The target is probable 5-hydroxyisourate hydrolase R09H10.3, from Rhabditomorpha.

Target sequence: MNKFSLFFALTATLMTITESAVPTASISAHVLDISGGSPAGGVQILAYIQQNDDWTKIGSEFTQDNGRVDWVSPDFTLIPGTYRLVYITEPYYKAKNVESFYPYVEVVFNIRDATQHYHVPLTLSPWGYSTYRGS

Starting nanobody, numbered sequentially along the chain: QVQLVESGGALVQPGGSLRLSCAASGFTFSSSDMSWYRQAPGKEREWVAAIIKINDLLSYEDSVKGRFTISRDDARNTVYLQMNSLKPEDTAVYYCARADKYERRQYLYWGQGTQVTVSS

All structures and effects on binding described here are computed predictions, not laboratory measurements.

The first mutant changes Lys101 to Trp in the binder's CDR3, and predicted affinity falls far below that of the starting design, our baseline. Lys101 lies against Trp71 in a target loop, whereas the mutant cannot be placed reliably on the target. A rigid indole may not fit where the slender, flexible lysine does.

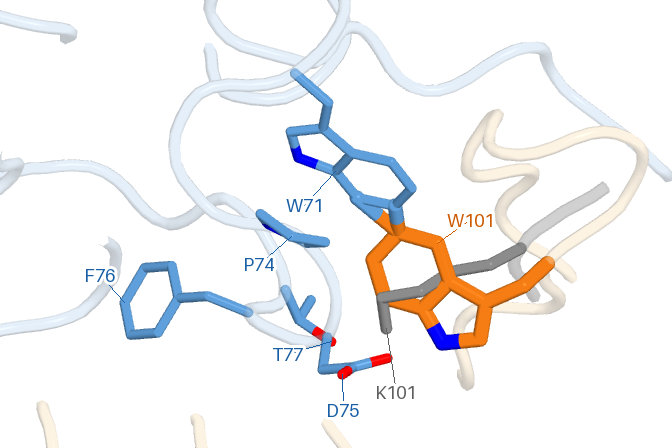
Lys101 to Trp, with the old side chain gray, the new one orange, and target residues including Trp71, Pro74 and Asp75 blue. Only one of the repeated predictions is pictured each time, with dashes for its possible hydrogen bonds; the text goes by what most predictions agree on, which may be fewer bonds.

Following Leu108 to Phe in CDR3, predicted affinity stays about level with the baseline. Either side chain rests on target Thr115, so the larger ring finds no new partner. Binder Tyr109 loses its contact with target Ala21, and we keep the leucine.

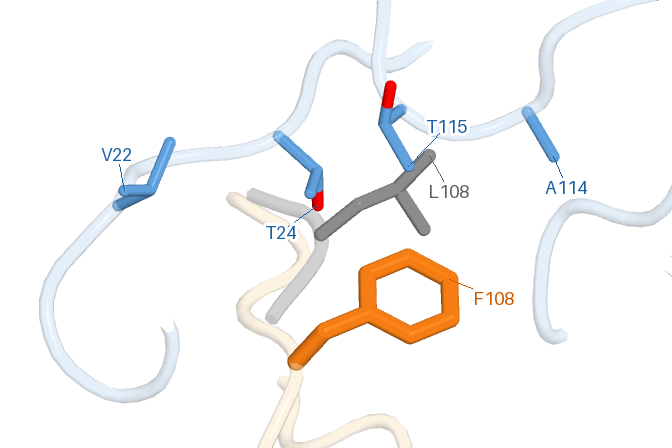
Leu108 to Phe, with target Val22, Thr24, Ala114 and Thr115.

For Ile52 to Gly in CDR2 together with Gln106 to Val in CDR3, the prediction is much weaker binding. In the baseline, Ile52 covers target Phe76 and Thr77. Gln106 nestles among target Ala25, Trp71 and Thr77, pairs its backbone with that of Ala25, and hydrogen bonds to the backbone of target Leu78. Glycine removes a hydrophobic side chain and valine has no amide to offer, so either could explain why no convincing complex emerges.

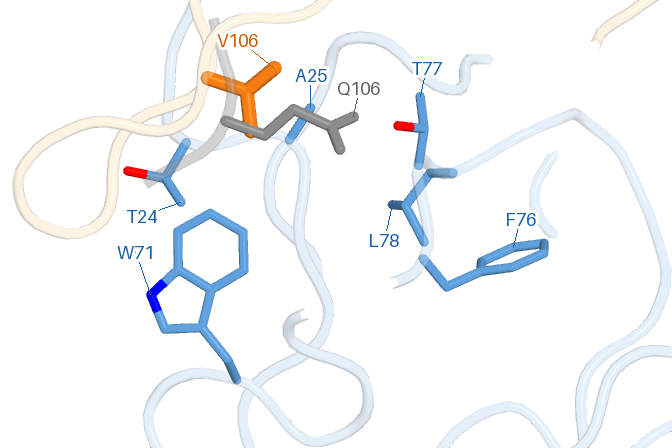
Gln106 to Val, with target Ala25, Trp71, Thr77 and Leu78.

Arg104 to Gly in CDR3 appears to matter little for predicted binding. The arginine only grazes target Asp70 and Trp71, so there is probably little to lose. Glycine makes a backbone hydrogen bond to Trp71, while binder Gln106 and Tyr109 let go of target Thr77 and Ala21, respectively. The baseline stands.

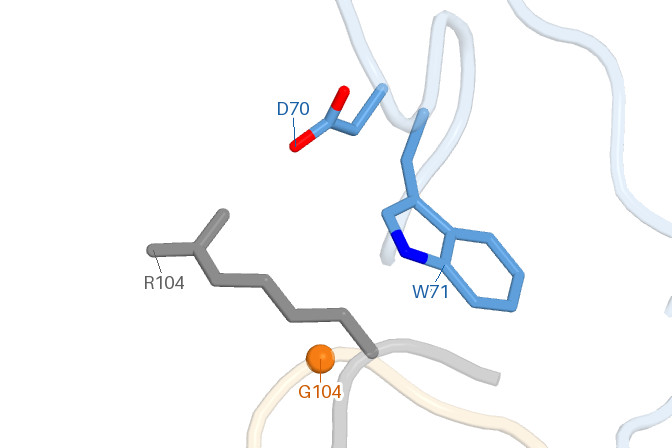
Arg104 to Gly, beside target Asp70 and Trp71.

In the Arg104 to Asn mutant, the modelled interaction is essentially preserved. The shorter, neutral side chain settles against target Asp70 without evident benefit. This position seems tolerant, and the mutation is not kept.

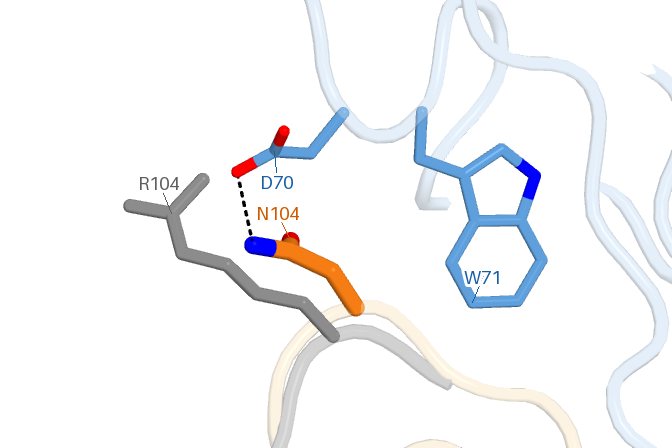
Arg104 to Asn, beside target Asp70 and Trp71.

Pairing Gln106 to Ser with Tyr109 to Asn in CDR3 is predicted to be roughly neutral. The binder shifts: Ser106 still touches target Trp71, but hydrogen bonds to target Thr24 instead of Ala25 and Leu78. Asn109 only brushes target Ser20, where tyrosine lay across Ser20 and Ala21. Target Thr77 loses binder Ile52 but gains a hydrogen bond between its backbone and binder Asp33, and framework Tyr37 reaches target Thr115. The gains plausibly offset the losses, and the baseline is unchanged.

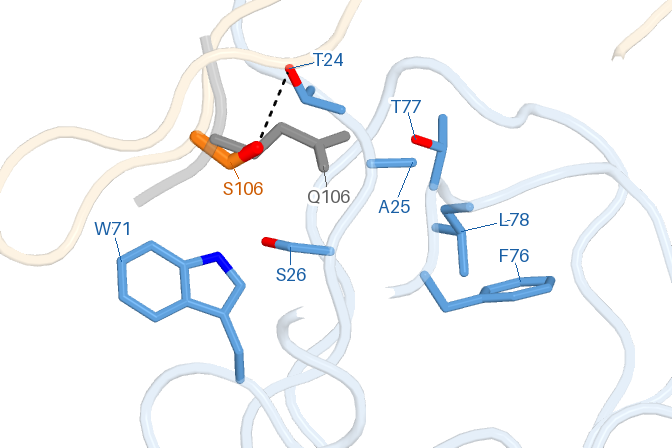
Gln106 to Ser, with target Thr24, Ala25, Trp71 and Leu78.

Predicted affinity after Leu57 to Phe in CDR2 is about the same. Leucine touches target Gln51 and Phe76; the ring retains these and also reaches Ile49 and Thr56 on the target's strands and Ile79 in a loop. The contacts do not explain why this broader packing brings no clear gain, and we stay with the starting design.

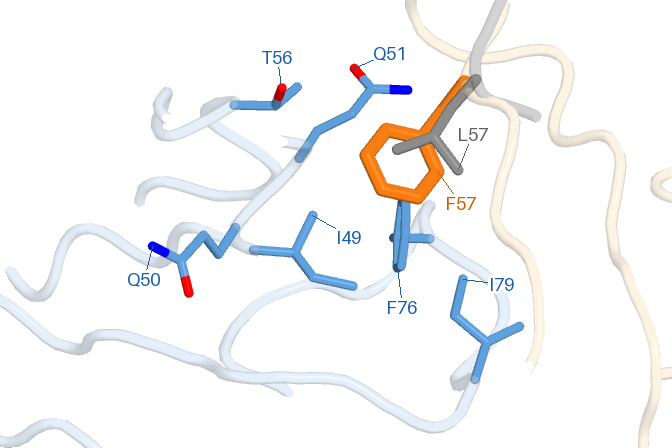
Leu57 to Phe, among target Ile49, Gln51, Thr56, Phe76 and Ile79.

With Ile52 to Arg and Leu108 to Asn, computed affinity drops steeply from the baseline, and there is no dependable binding geometry to inspect. Both mutations make a hydrophobic side chain polar, the first beside target Phe76 and Thr77, the second beside target Thr115. I suspect the cost of burying a charge against Phe76, but the two effects cannot be separated.

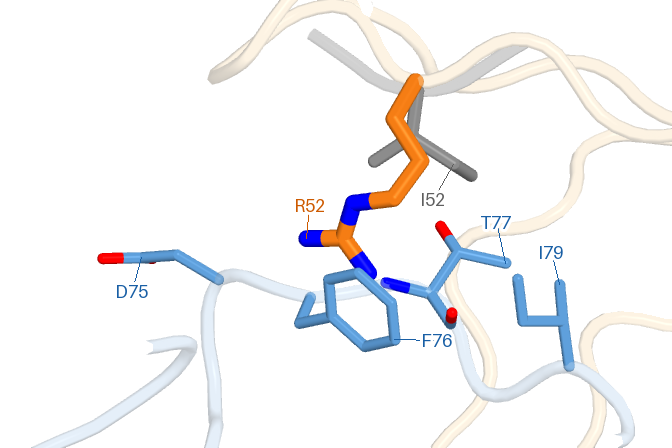
Ile52 to Arg, laid onto the baseline pose near target Asp75, Phe76, Thr77 and Ile79.

For Ile52 to Tyr with Leu57 to Thr, the prediction is greatly weakened binding. Both original CDR2 side chains lean on target Phe76. Tyrosine may crowd that spot while the smaller, more polar threonine covers it less well, though the mutant's placement is too uncertain to check.

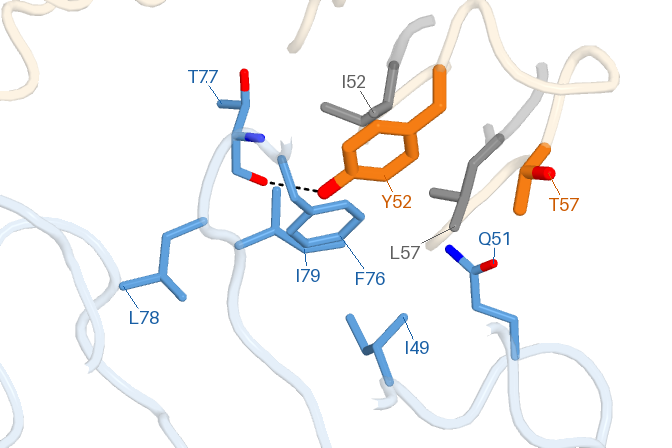
Ile52 to Tyr and Leu57 to Thr, with target Gln51, Phe76, Thr77 and Ile79.

Arg105 to Ile plus Gln106 to Tyr, in CDR3, appears highly detrimental to predicted binding, and no trustworthy complex results. Arg105 only skims target Thr24 and Trp71, whereas Gln106 is closely packed and bonded to the target backbone. A bulky tyrosine might not fit the glutamine's niche, but the isoleucine could also disturb the loop.

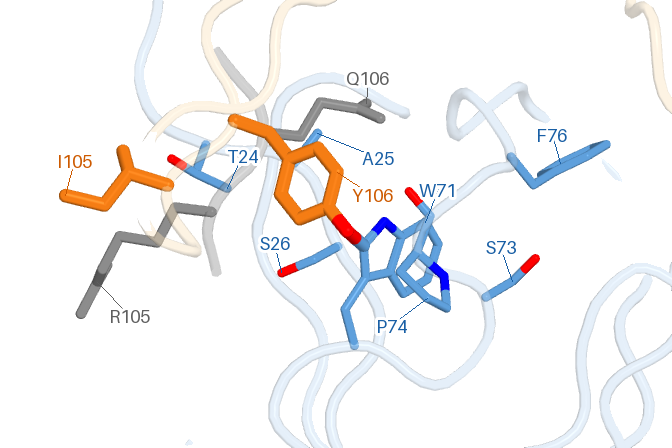
Arg105 to Ile and Gln106 to Tyr, with target Thr24, Ala25, Trp71 and Phe76.

In the mutant combining Ile54 to Leu in CDR2 with Tyr102 to Ser in CDR3, the modelled interaction is strengthened. Ile54 sits against target Asp75 and Phe76; leucine keeps Phe76 and reaches Ile58 on a target strand, a more natural partner for a hydrocarbon side chain. Binder position 102 has no persistent target contact before or after, and binder Tyr109 loses target Ala21. The leucine is the easier explanation, although serine could act through loop conformation. Both mutations enter the baseline.

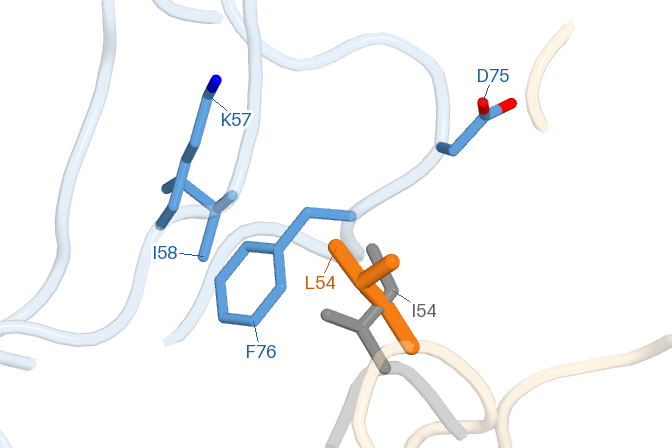
Ile54 to Leu, with target Lys57, Ile58, Asp75 and Phe76.

On this background, predicted affinity after Leu57 to Phe improves. The ring again extends from target Gln51 and Phe76 to Ile49, Thr56 and Ile79, a largely hydrophobic patch suited to an aromatic face. Binder Leu58 recovers a backbone hydrogen bond to target Gln51 and binder Gln3 a contact with target Thr16, while binder Tyr109 leaves target Ser20. The same ring contacts were neutral earlier, so the benefit seems to depend on the binder's Leu54, Ser102 or both. Phe57 joins the baseline.

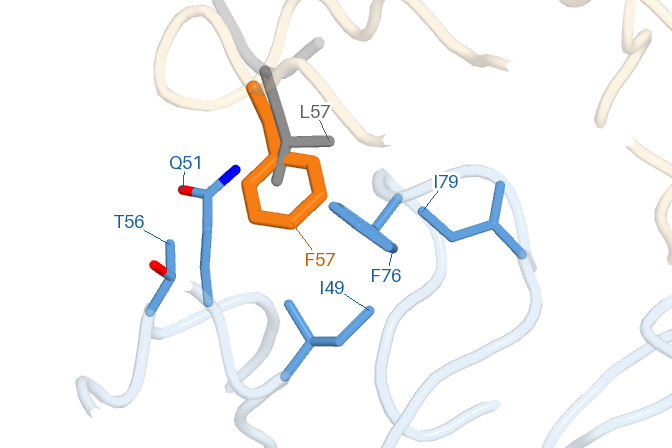
Leu57 to Phe, with target Ile49, Gln51, Thr56, Phe76 and Ile79.

Following Arg105 to Gln and Gln106 to Ile, predicted affinity decreases. In this baseline Arg105 rests on target Thr24, which its replacement hardly reaches. Ile106 keeps target Trp71, but moves its backbone pairing from target Ala25 to Thr24 and loses the hydrogen bond to target Leu78. Ser106 gave up the same bonds with little net cost, so the nonpolar side chain or the loss of Arg105 may matter here. Neither mutation is kept.

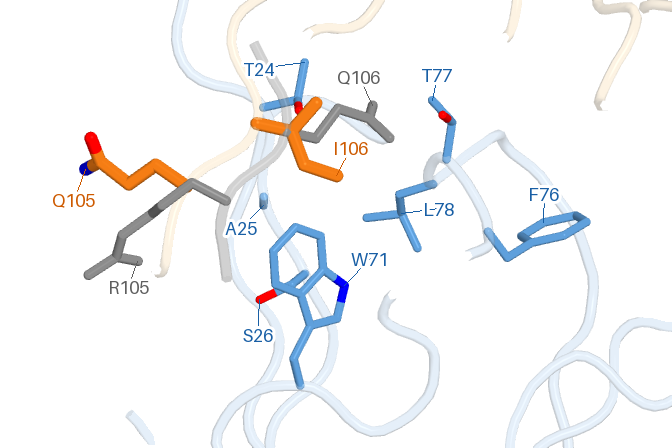
Arg105 to Gln and Gln106 to Ile, with target Thr24, Ala25, Trp71 and Leu78.

For Leu54 to Glu, the prediction is far weaker binding than the baseline. The packing against target Ile58 and Phe76 gives way to glancing contact with Asp75 and Phe76, and binder Lys101 also loses target Asp75. A carboxylate is probably doubly unwelcome here, beside both a hydrophobic surface and another negative charge. Leucine stays.

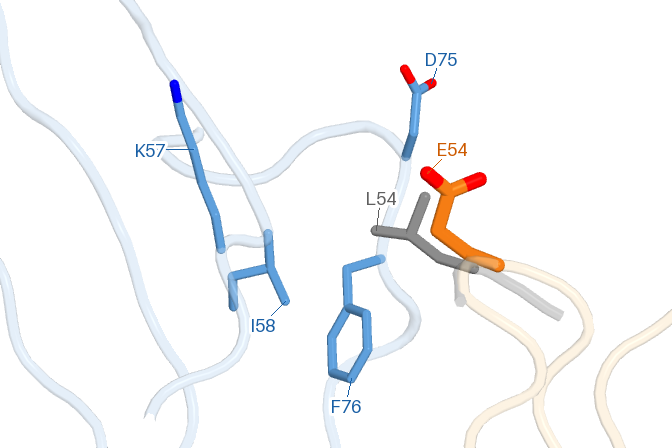
Leu54 to Glu, with target Lys57, Ile58, Asp75 and Phe76.

Ala99 to His in CDR3 appears detrimental to predicted binding. Histidine touches target Thr77 just as alanine does, but binder Gln106 loses that residue, and binder Arg105 and Gln3 lose target Thr24 and Thr16. The imidazole may wedge its neighbours away where a methyl group fits comfortably, so we keep alanine.

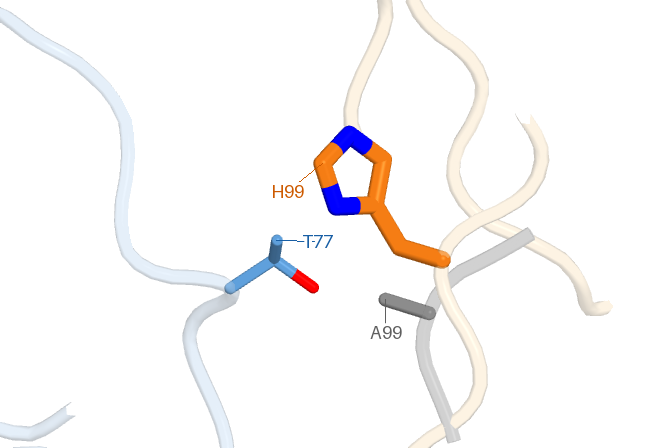
Ala99 to His, beside target Thr77.

In the mutant carrying Arg104 to Gly and Tyr107 to Arg in CDR3, the modelled interaction is strengthened. Glycine gives up the salt bridge that Arg104 makes with target Asp70 in this baseline and is left with only faint contacts. Arg107 lies against target Thr24, which tyrosine scarcely met. Binder Gln3, Lys101 and Gln106 lose target Thr16, Asp75 and Thr77, respectively, so the contacts explain the gain poorly. Gly104 alone was neutral, which hints at Arg107, but that was on another background. Both mutations are carried forward.

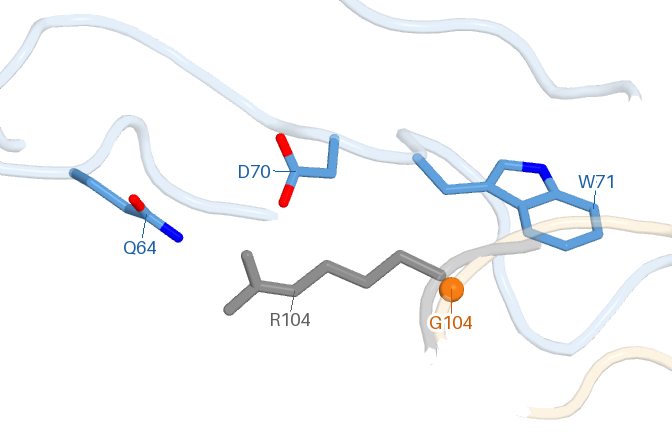
Arg104 to Gly, with target Gln64, Asp70 and Trp71.

That mutant is the best design overall, predicted to bind far better than the start and with a confidently modelled interface. It carries Ile54 to Leu, Leu57 to Phe, Tyr102 to Ser, Arg104 to Gly and Tyr107 to Arg.

Final sequence: QVQLVESGGALVQPGGSLRLSCAASGFTFSSSDMSWYRQAPGKEREWVAAIIKLNDFLSYEDSVKGRFTISRDDARNTVYLQMNSLKPEDTAVYYCARADKSEGRQRLYWGQGTQVTVSS

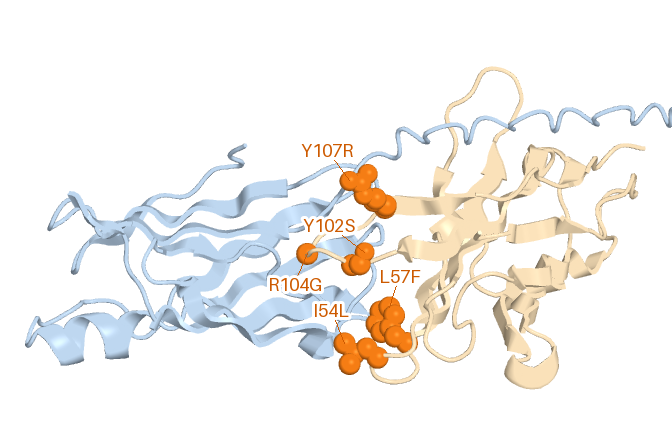
The final complex, with the target pale blue, the binder pale orange, and side chains that differ from the start as orange spheres.

The predictions favor a binder that wraps hydrophobic side chains around the target loop from Phe76 to Pro80 and reaches onto the neighbouring strands. Binder Ile52, Leu54 and Phe57 converge on target Phe76, and framework Trp47 covers target Ile79 and Pro80. Hydrogen bonds run from binder Asp33 to target Thr77 and from the binder's Leu58 backbone to target Gln51. In CDR3, the predictions favor a small residue at 99, a flexible lysine at 101 against target Trp71, and a hydrogen-bonding side chain at 106, with glutamine retained and serine tolerated in a shifted double mutant. Arginines at 105 and 107 rest on target Thr24, while 104 tolerates smaller residues and 108 accepts leucine or phenylalanine.

The predictions argue against glutamate at binder position 54, histidine at 99 and tryptophan at 101. Replacing Ile52 or making 106 hydrophobic also looks unfavorable, although that evidence comes only from double mutants. Finally, a neutral mutation can be worth revisiting once the background changes, as Leu57 to Phe shows.